The target is the CarD-like/TRCF RNAP-interacting domain-containing protein from Eubacteriales.

Target sequence: MYIVGDFVLHSTSGVCKIEDIREENFTEQKRNYYVLHPIIDGNKSTIYVPVDTQKCPFRKLLKKVEIHQVIAESLKENIEWIDSNNIRKVTYSDILHSDNTSKIIAMIVCLHERKKAVNDNGKKFSIMDEQLLNDAEKRIHQEFSYVLSIKEQEVPEYIIGRLCKTQ

Starting minibinder: QKLTAKELHRLAAWFEFYGQANGSDETRERLRAKISAKFGSDFDKALEKAKKKKKDDDDDDDDDDDDDDDDDD

Folding the sequences together gives this model.
């Protein structure tokens, strides 16, 4: 399915390279594993994923055309601010950990808008919401910057440029 | 190619609040002009509403009755 040298997005570790596929005996049975290394500087983890796992924790990176599609779709996503802190935490965390990139983009915008409104009124944006926003941005910026060959800081401008194109 | 009011609000919020952190003033103004040319006065209105939210819409926080922000912290 995947081969050595492939770049993938891991659910918690970000963009990784498949460095090897090899047999290991971690559980007293020999199994074949993908050996993943995150590409982000300072992350020296090695991640082992069984080749025959039923729930794969990584996926192919989006292609450029698919990135453009999910950006356009993000305007149509129905992500609204949720007033209840408990419901918001669960709902937005589920979106963050999903593979639904267009919803994650829409959530980022919703959180930014709320953060500015709260800060402008002299109130504190909650630590929970700030962490959700940072994690969501990190996930989007890392994948998009890698695939599009741009700097991570250029991703927001790229997104709005694409949003202004219809079709 | 026409956006709904909600979609247009989201685009205006993106421009005003998210993109601003990462662009130069020149790049941001060029982008604003491009968006305004494409979507016309509807975008200009949405952008003005987003800017006014900084001043006027804070009282909606006081109207939220099931969200107990003093106890969450």
């Amino acid at each position: 399915m995947y081969i050595v040298g492939d770049f993938v997005l891991h659910s918690t570790s970000g963009v990784c390279k498949i460095e090897d596929i090899r047999e290991e005996n971690f559980t007293e049975q020999k199994r074949n594993y993908y050996v993943l290394h995150p590409i982000i500087d300072g992350n020296k983890s090695t991640i082992y994923v069984p080749v025959d796992t039923q729930k794969c924790p990584f996926r192919k990176l989006l292609k450029k055309v698919e990135i453009h599609q999910v950006i356009a779709e993000s305007l149509k996503e129905n992500i609204e601010w949720i007033d209840s802190n408990n419901i918001r935490k669960v709902t937005y965390s589920d979106i963050l950990h999903s593979d639904n990139t267009s919803k994650i983009i829409a959530m980022i915008v919703c959180l930014h808008e709320r953060k500015k409104a709260v800060n402008d009124n002299g109130k504190k944006f909650s630590i929970m919401d700030e962490q959700l926003l940072n994690d969501a941005e990190k996930r989007i910026h890392q994948e998009f910057s890698y695939v599009l060959s741009i700097k991570e800081q250029e991703v927001p401008e790229y997104i709005i440029g694409r949003l202004c194109k219809t079709q | 190619q026409k956006l709904t009011a909600k979609e247009l609000h989201r685009l205006a919020a993106w421009f005003e609040f998210y993109g601003q952190a990462n662009g130069s003033d020149e790049t941001r103004e060029r982008l604003r002009a491009k968006i305004s040319a494409k979507f016309g006065s509807d975008f200009d209105k949405a952008l003005e509403k987003a800017k006014k939210k900084k001043k006027d819409d804070d009282d909606d926080d006081d109207d939220d009755d099931d969200d107990d922000d003093d106890d969450d912290d």

All structures and binding effects described here are computed predictions, not measurements.

## Variant 1: D67Y

The swap D67Y is predicted to be tolerated, with no real change in binding. Binder D67 lies in the acidic C-terminal tail and only grazes target N85. Tyrosine finds no lasting partner there, so the starting sequence remains the working design.

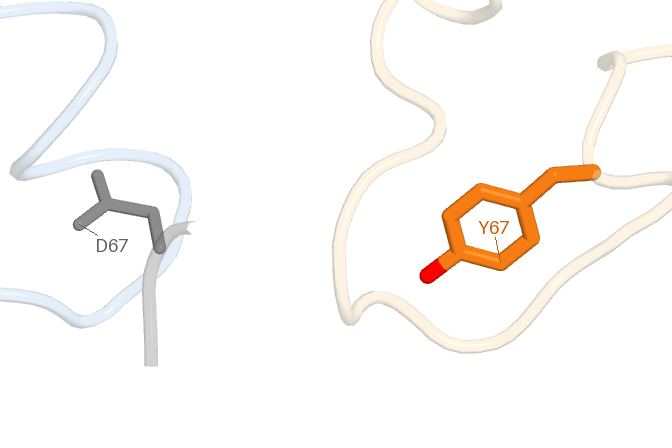
Close-up of D67Y with the old binder laid onto the new pose, the old side chain gray and the new one orange; target residues, blue in these close-ups, are too distant to be drawn. In every panel, a dashed line is a polar contact in that particular model; the discussion ignores those that don't recur across predictions.

## Variant 2: D57L

D57L comes out ahead in the prediction and becomes the working design. Near the start of the tail, the aspartate had no regular partner, whereas leucine rests against target A117. Elsewhere, binder F39 reaches target C164, while binder K6 and E7 lose their salt bridges to target E80 and K76. The new nonpolar contacts may help, as may shedding a charge from a very acidic stretch.

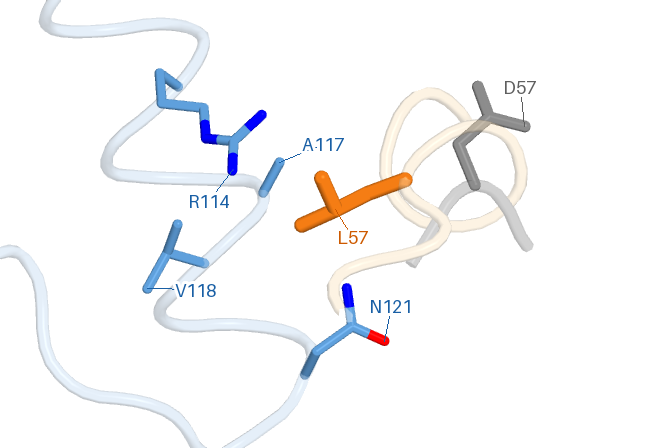
D57L with target R114, A117, V118 and N121.

## Variant 3: A13R

A13R, in the first helix, is predicted to boost binding and is carried forward. Alanine only brushed target V109, but arginine is long enough to form a salt bridge with target E113, a likely source of the gain. The binder also settles differently, rearranging the hydrophobic contacts of its W14 and Y18, so the charge pair may not act alone.

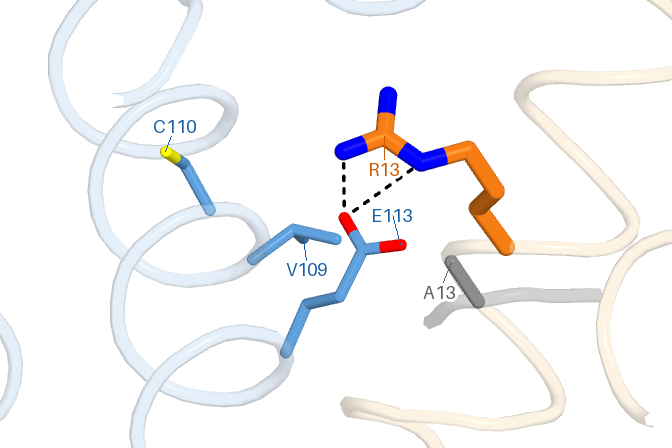
A13R with target V109, C110 and E113.

## Variant 4: G23L, K34Q and D58S

Together, G23L, K34Q and D58S are expected to enhance affinity, and all three enter the working design. In the loop after the first helix, glycine made no lasting contact, while L23 lies against target P156 and E157. Position 34, in the second helix, stays out of contact, and S58 in the tail gains only a faint touch on target R114. Binder A21 also meets target H112. L23 offers the clearest structural explanation, but no swap can be credited separately.

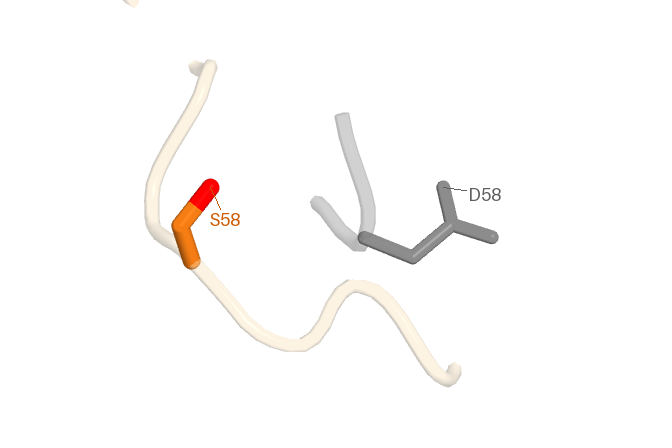
D58S with the old binder laid onto the new pose and no target residue near enough to draw.

## Variant 5: L23I

L23I is predicted to impair binding, so leucine stays. Both side chains touch target P156 and E157, and those contacts do not explain the difference. Isoleucine branches closer to the backbone and may suit this loop less well. Binder K54 also comes up against the like-charged target K116, another possible cost.

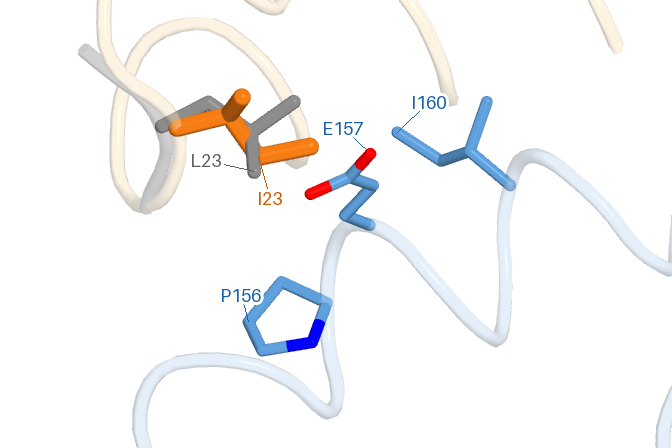
L23I with target P156, E157 and I160.

## Variant 6: L57R

With L57R, predicted binding is essentially unchanged, and the working design keeps leucine. By this stage, binder L57 is linked to target R114 by a backbone hydrogen bond. Arginine loses that bond and puts its positive charge near R114, while binder R13 gains contact with target V109. Since such different residues fare alike, the earlier gain at position 57 may owe more to removing aspartate than to hydrophobic packing.

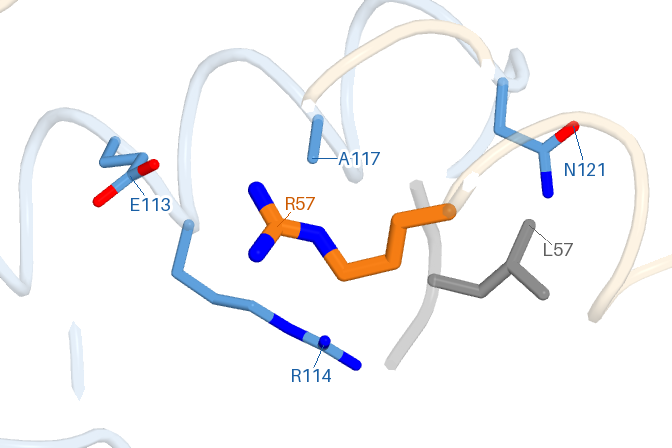
L57R with target E113, R114, A117 and N121.

## Variant 7: Y18R

Y18R is predicted to be severely damaging and is dropped. From the first helix, the tyrosine sits among target I108, H141, P156, I159 and I160 and hydrogen-bonds to H141. Arginine keeps a bond to H141, adds one to target H112 and forms a salt bridge with target E137, but it loses I159 and I160. The binder moves, and its N22 loses a hydrogen bond to E137. The new polar contacts apparently cannot make up for an aromatic ring in this largely nonpolar pocket.

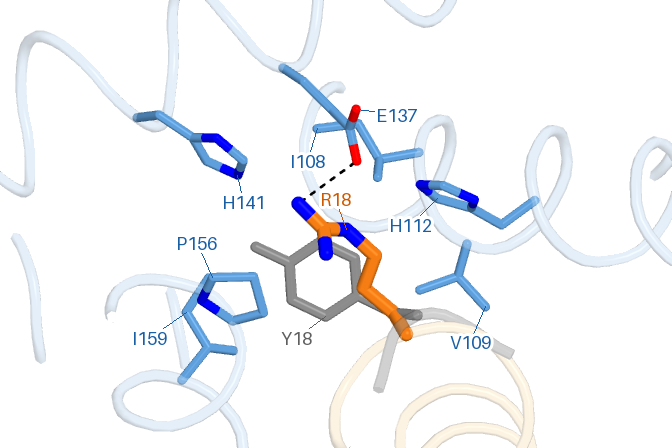
Y18R with target I108, V109, H112, E137, H141, P156 and I159.

## Variant 8: D56S

D56S is neutral in the prediction and is not kept. The aspartate, at the end of the third helix, has only a marginal contact with target R114, and serine has no persistent one. Binder L57 regains its contact with target A117, to no evident benefit. Removing an acidic residue from this region is therefore not always enough.

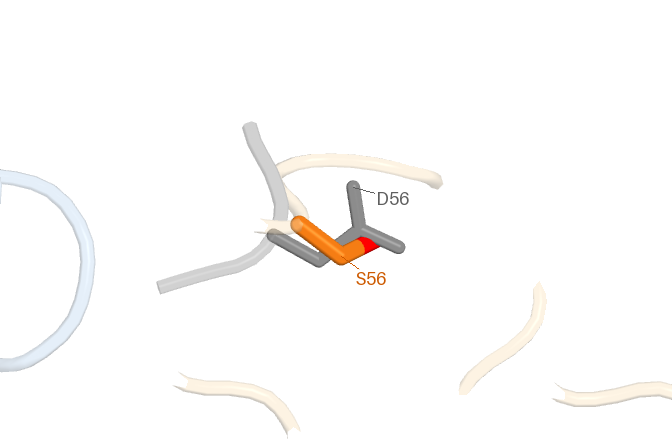
D56S, with no target residue near enough to draw.

## Variant 9: F15E, F17R and Q20Y

The combination of F15E, F17R and Q20Y is expected to reduce affinity sharply, leaving the working design as it was. All three lie in the first helix. E15 skims target I160 as phenylalanine did, R17 keeps the same target neighbors (H112, E113 and K116), and Y20 loses the glutamine's faint touch on K116. Binder W14 also parts from target L75.

These modest contact changes hardly account for the loss. Plausibly, a charge at 15 is unwelcome beside a hydrophobic surface, or arginine at 17 suffers near K116, but the variant cannot assign the blame.

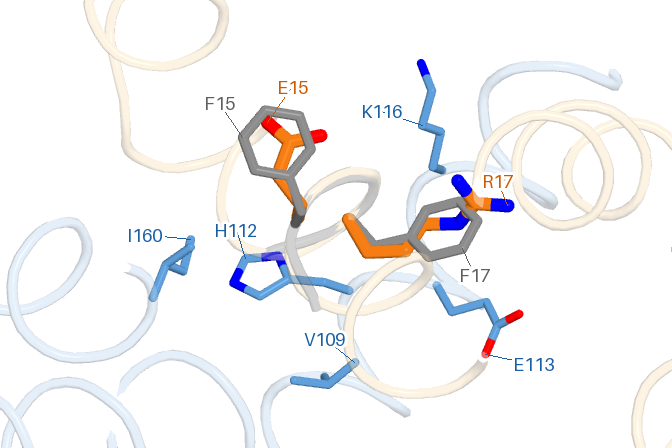
F17R and F15E with target V109, H112, E113, K116 and I160.

## Variant 10: I35A

The prediction puts I35A ahead, and it joins the working design. Isoleucine in the second helix leaned on target C164, which alanine scarcely reaches. Binder F15 now lies against target I160, while binder K38 loses a hydrogen bond to the backbone of C164. The smaller side chain may let the helices sit more comfortably on the target, and alanine also favors helix formation.

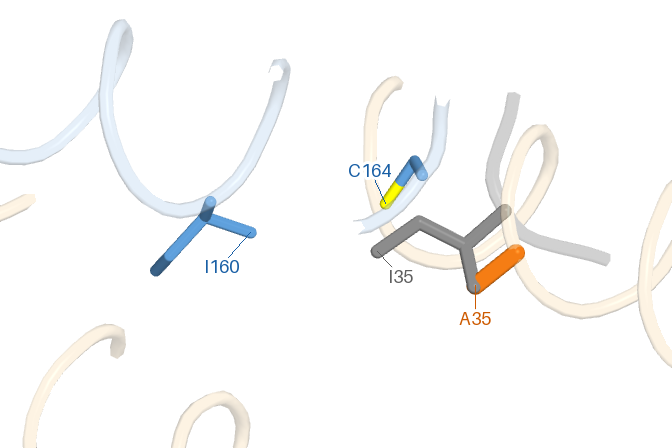
I35A with target I160 and C164.

## Variant 11: D59G

D59G makes no appreciable difference to predicted binding, and aspartate is retained. Neither residue holds a contact with the target, so this tail position probably matters little to the interface.

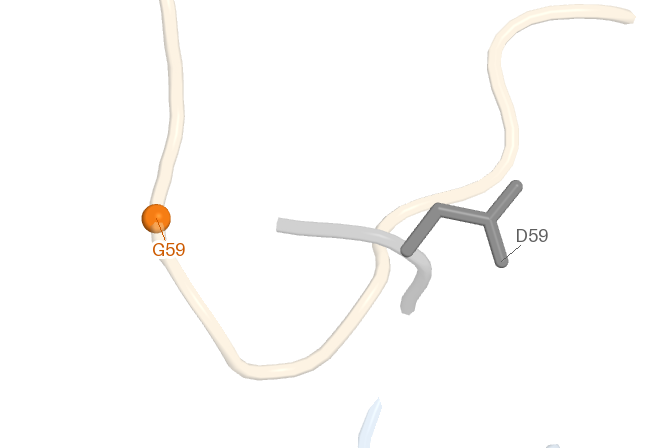
D59G with the old binder laid onto the new pose and no target residue near enough to draw.

## Variant 12: K38R

K38R is predicted to be tolerated but brings no gain, so lysine stays. From the second helix, lysine hovers loosely by the target's C-terminal residues, L163 to Q167. Arginine hydrogen-bonds to the backbone of target C164 and K165 and touches T166. Bonds at this probably flexible, exposed end may be worth little more than the bonds to water they replace.

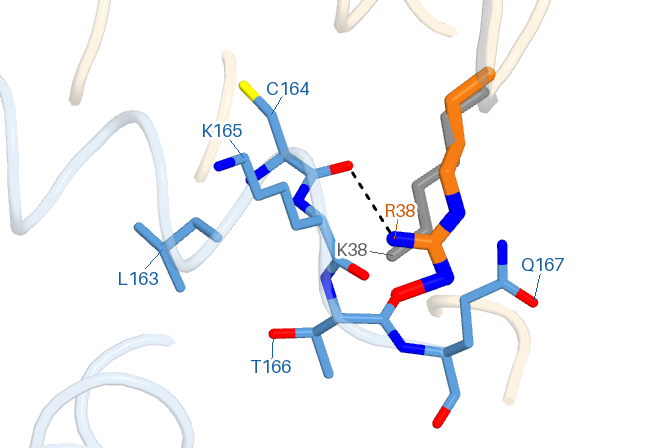
K38R with target L163, C164, K165, T166 and Q167.

## Variant 13: W14L

W14L is predicted to improve binding and is adopted into the working design. Tryptophan, in the middle of the first helix, spread across target S74, I105, V109, I159 and L163. Leucine keeps V109 and picks up target I160, while binder L11 gains target L75. Although leucine touches less of the target, it may fit this hydrophobic surface with less crowding and let the helix seat better.

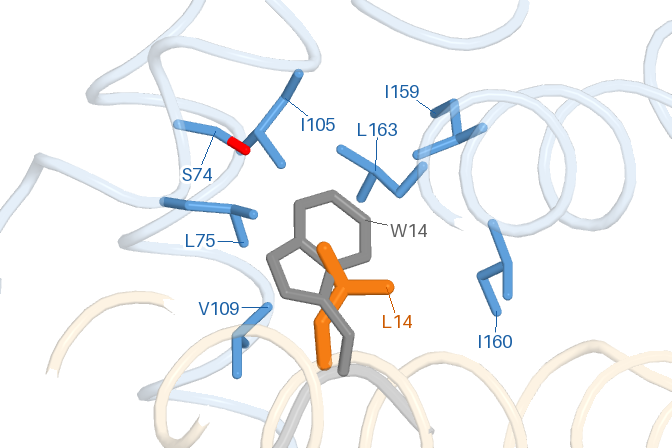
W14L with target S74, L75, I105, V109, I159, I160 and L163.

## Variant 14: N22H

N22H leaves predicted binding about level and is not carried forward. At the end of the first helix, both residues hydrogen-bond to target E137 and touch target P156, with histidine adding some packing against E137. Binder L14 gains target L163, while binder L31 loses target E157. Either hydrogen-bond donor seems adequate here.

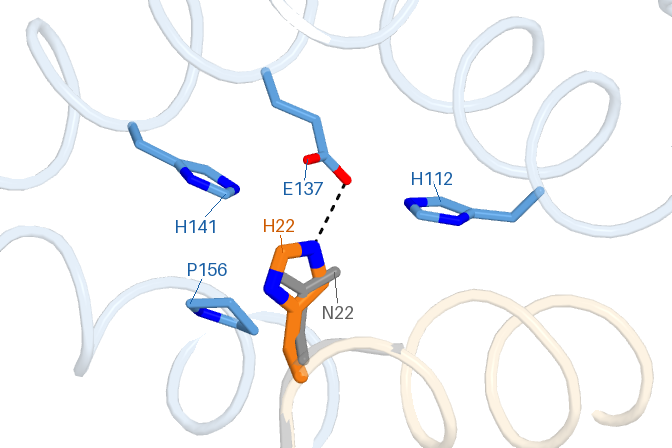
N22H with target H112, E137, H141 and P156.

## Variant 15: D61K

The charge reversal D61K is predicted to have no clear effect, so the working design stands. Neither aspartate nor lysine engages the target consistently, which again suggests that this part of the tail contributes little.

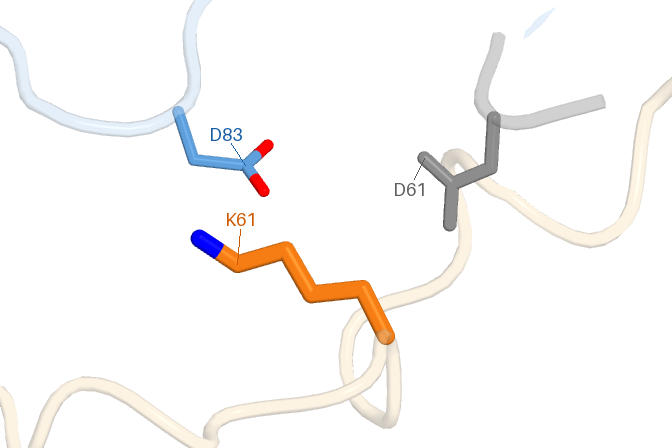
D61K with target D83, the old binder laid onto the new pose.

## Variant 16: F17Y

F17Y comes out even in the prediction, and phenylalanine remains. Both rings lie against target H112, E113 and K116. The added hydroxyl makes no new hydrogen bond to the target, and the site appears to accept either aromatic residue.

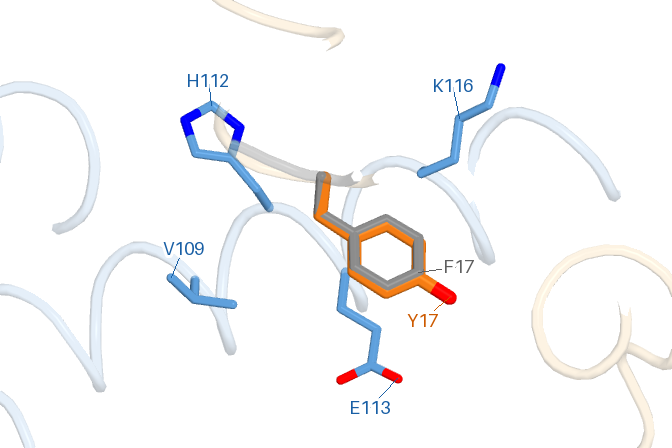
F17Y with target V109, H112, E113 and K116.

## What the predictions favor

The best design overall carries A13R, W14L, G23L, K34Q, I35A, D57L and D58S. It comes out far ahead of the start in the prediction, with a confidently modelled interface.

Final sequence: QKLTAKELHRLARLFEFYGQANLSDETRERLRAQASAKFGSDFDKALEKAKKKKKDLSDDDDDDDDDDDDDDD

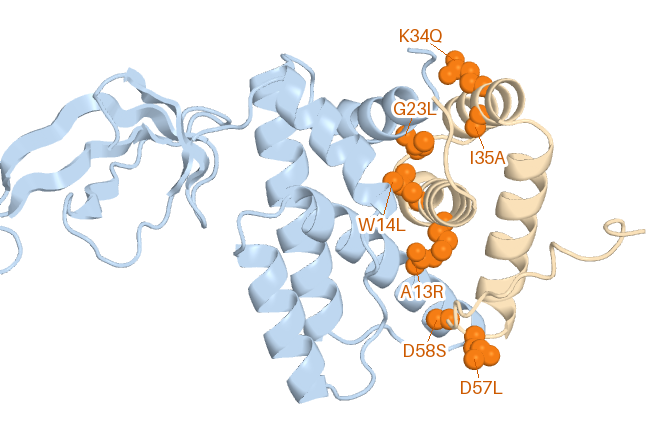
The whole final complex, with the target pale blue, the binder pale orange and the side chains that differ from the start as orange spheres.

The predictions favor a first helix that presents nonpolar side chains to the target's hydrophobic surface. Binder Y18 is the clearest anchor, filling the pocket around target I108, P156, I159 and I160 while hydrogen-bonding to H141. Leucine is preferred over tryptophan at 14, against target V109 and I160. Binder L11 covers target L75 and L163, F15 meets I160, and either phenylalanine or tyrosine at 17 lies along target H112, E113 and K116.

Around this core, the favored residues are arginine at 13 to pair with target E113, a hydrogen-bond donor at 22 for target E137, leucine at 23 beside target P156, and a small residue at 35 near target C164. In the final model, binder R10 also bonds to the backbone of target L75 and E77, R30 pairs with target E157, and L31 rests on E157 and I160, though these positions were never varied.

The predictions argue against arginine at 18, isoleucine at 23, and the combination of charges at 15 and 17 with tyrosine at 20. Apart from replacing D57, single swaps in the acidic tail offer little, as do extra hydrogen bonds to the target's C-terminal end. A good fit in the core appears to matter more than bulk or added contacts.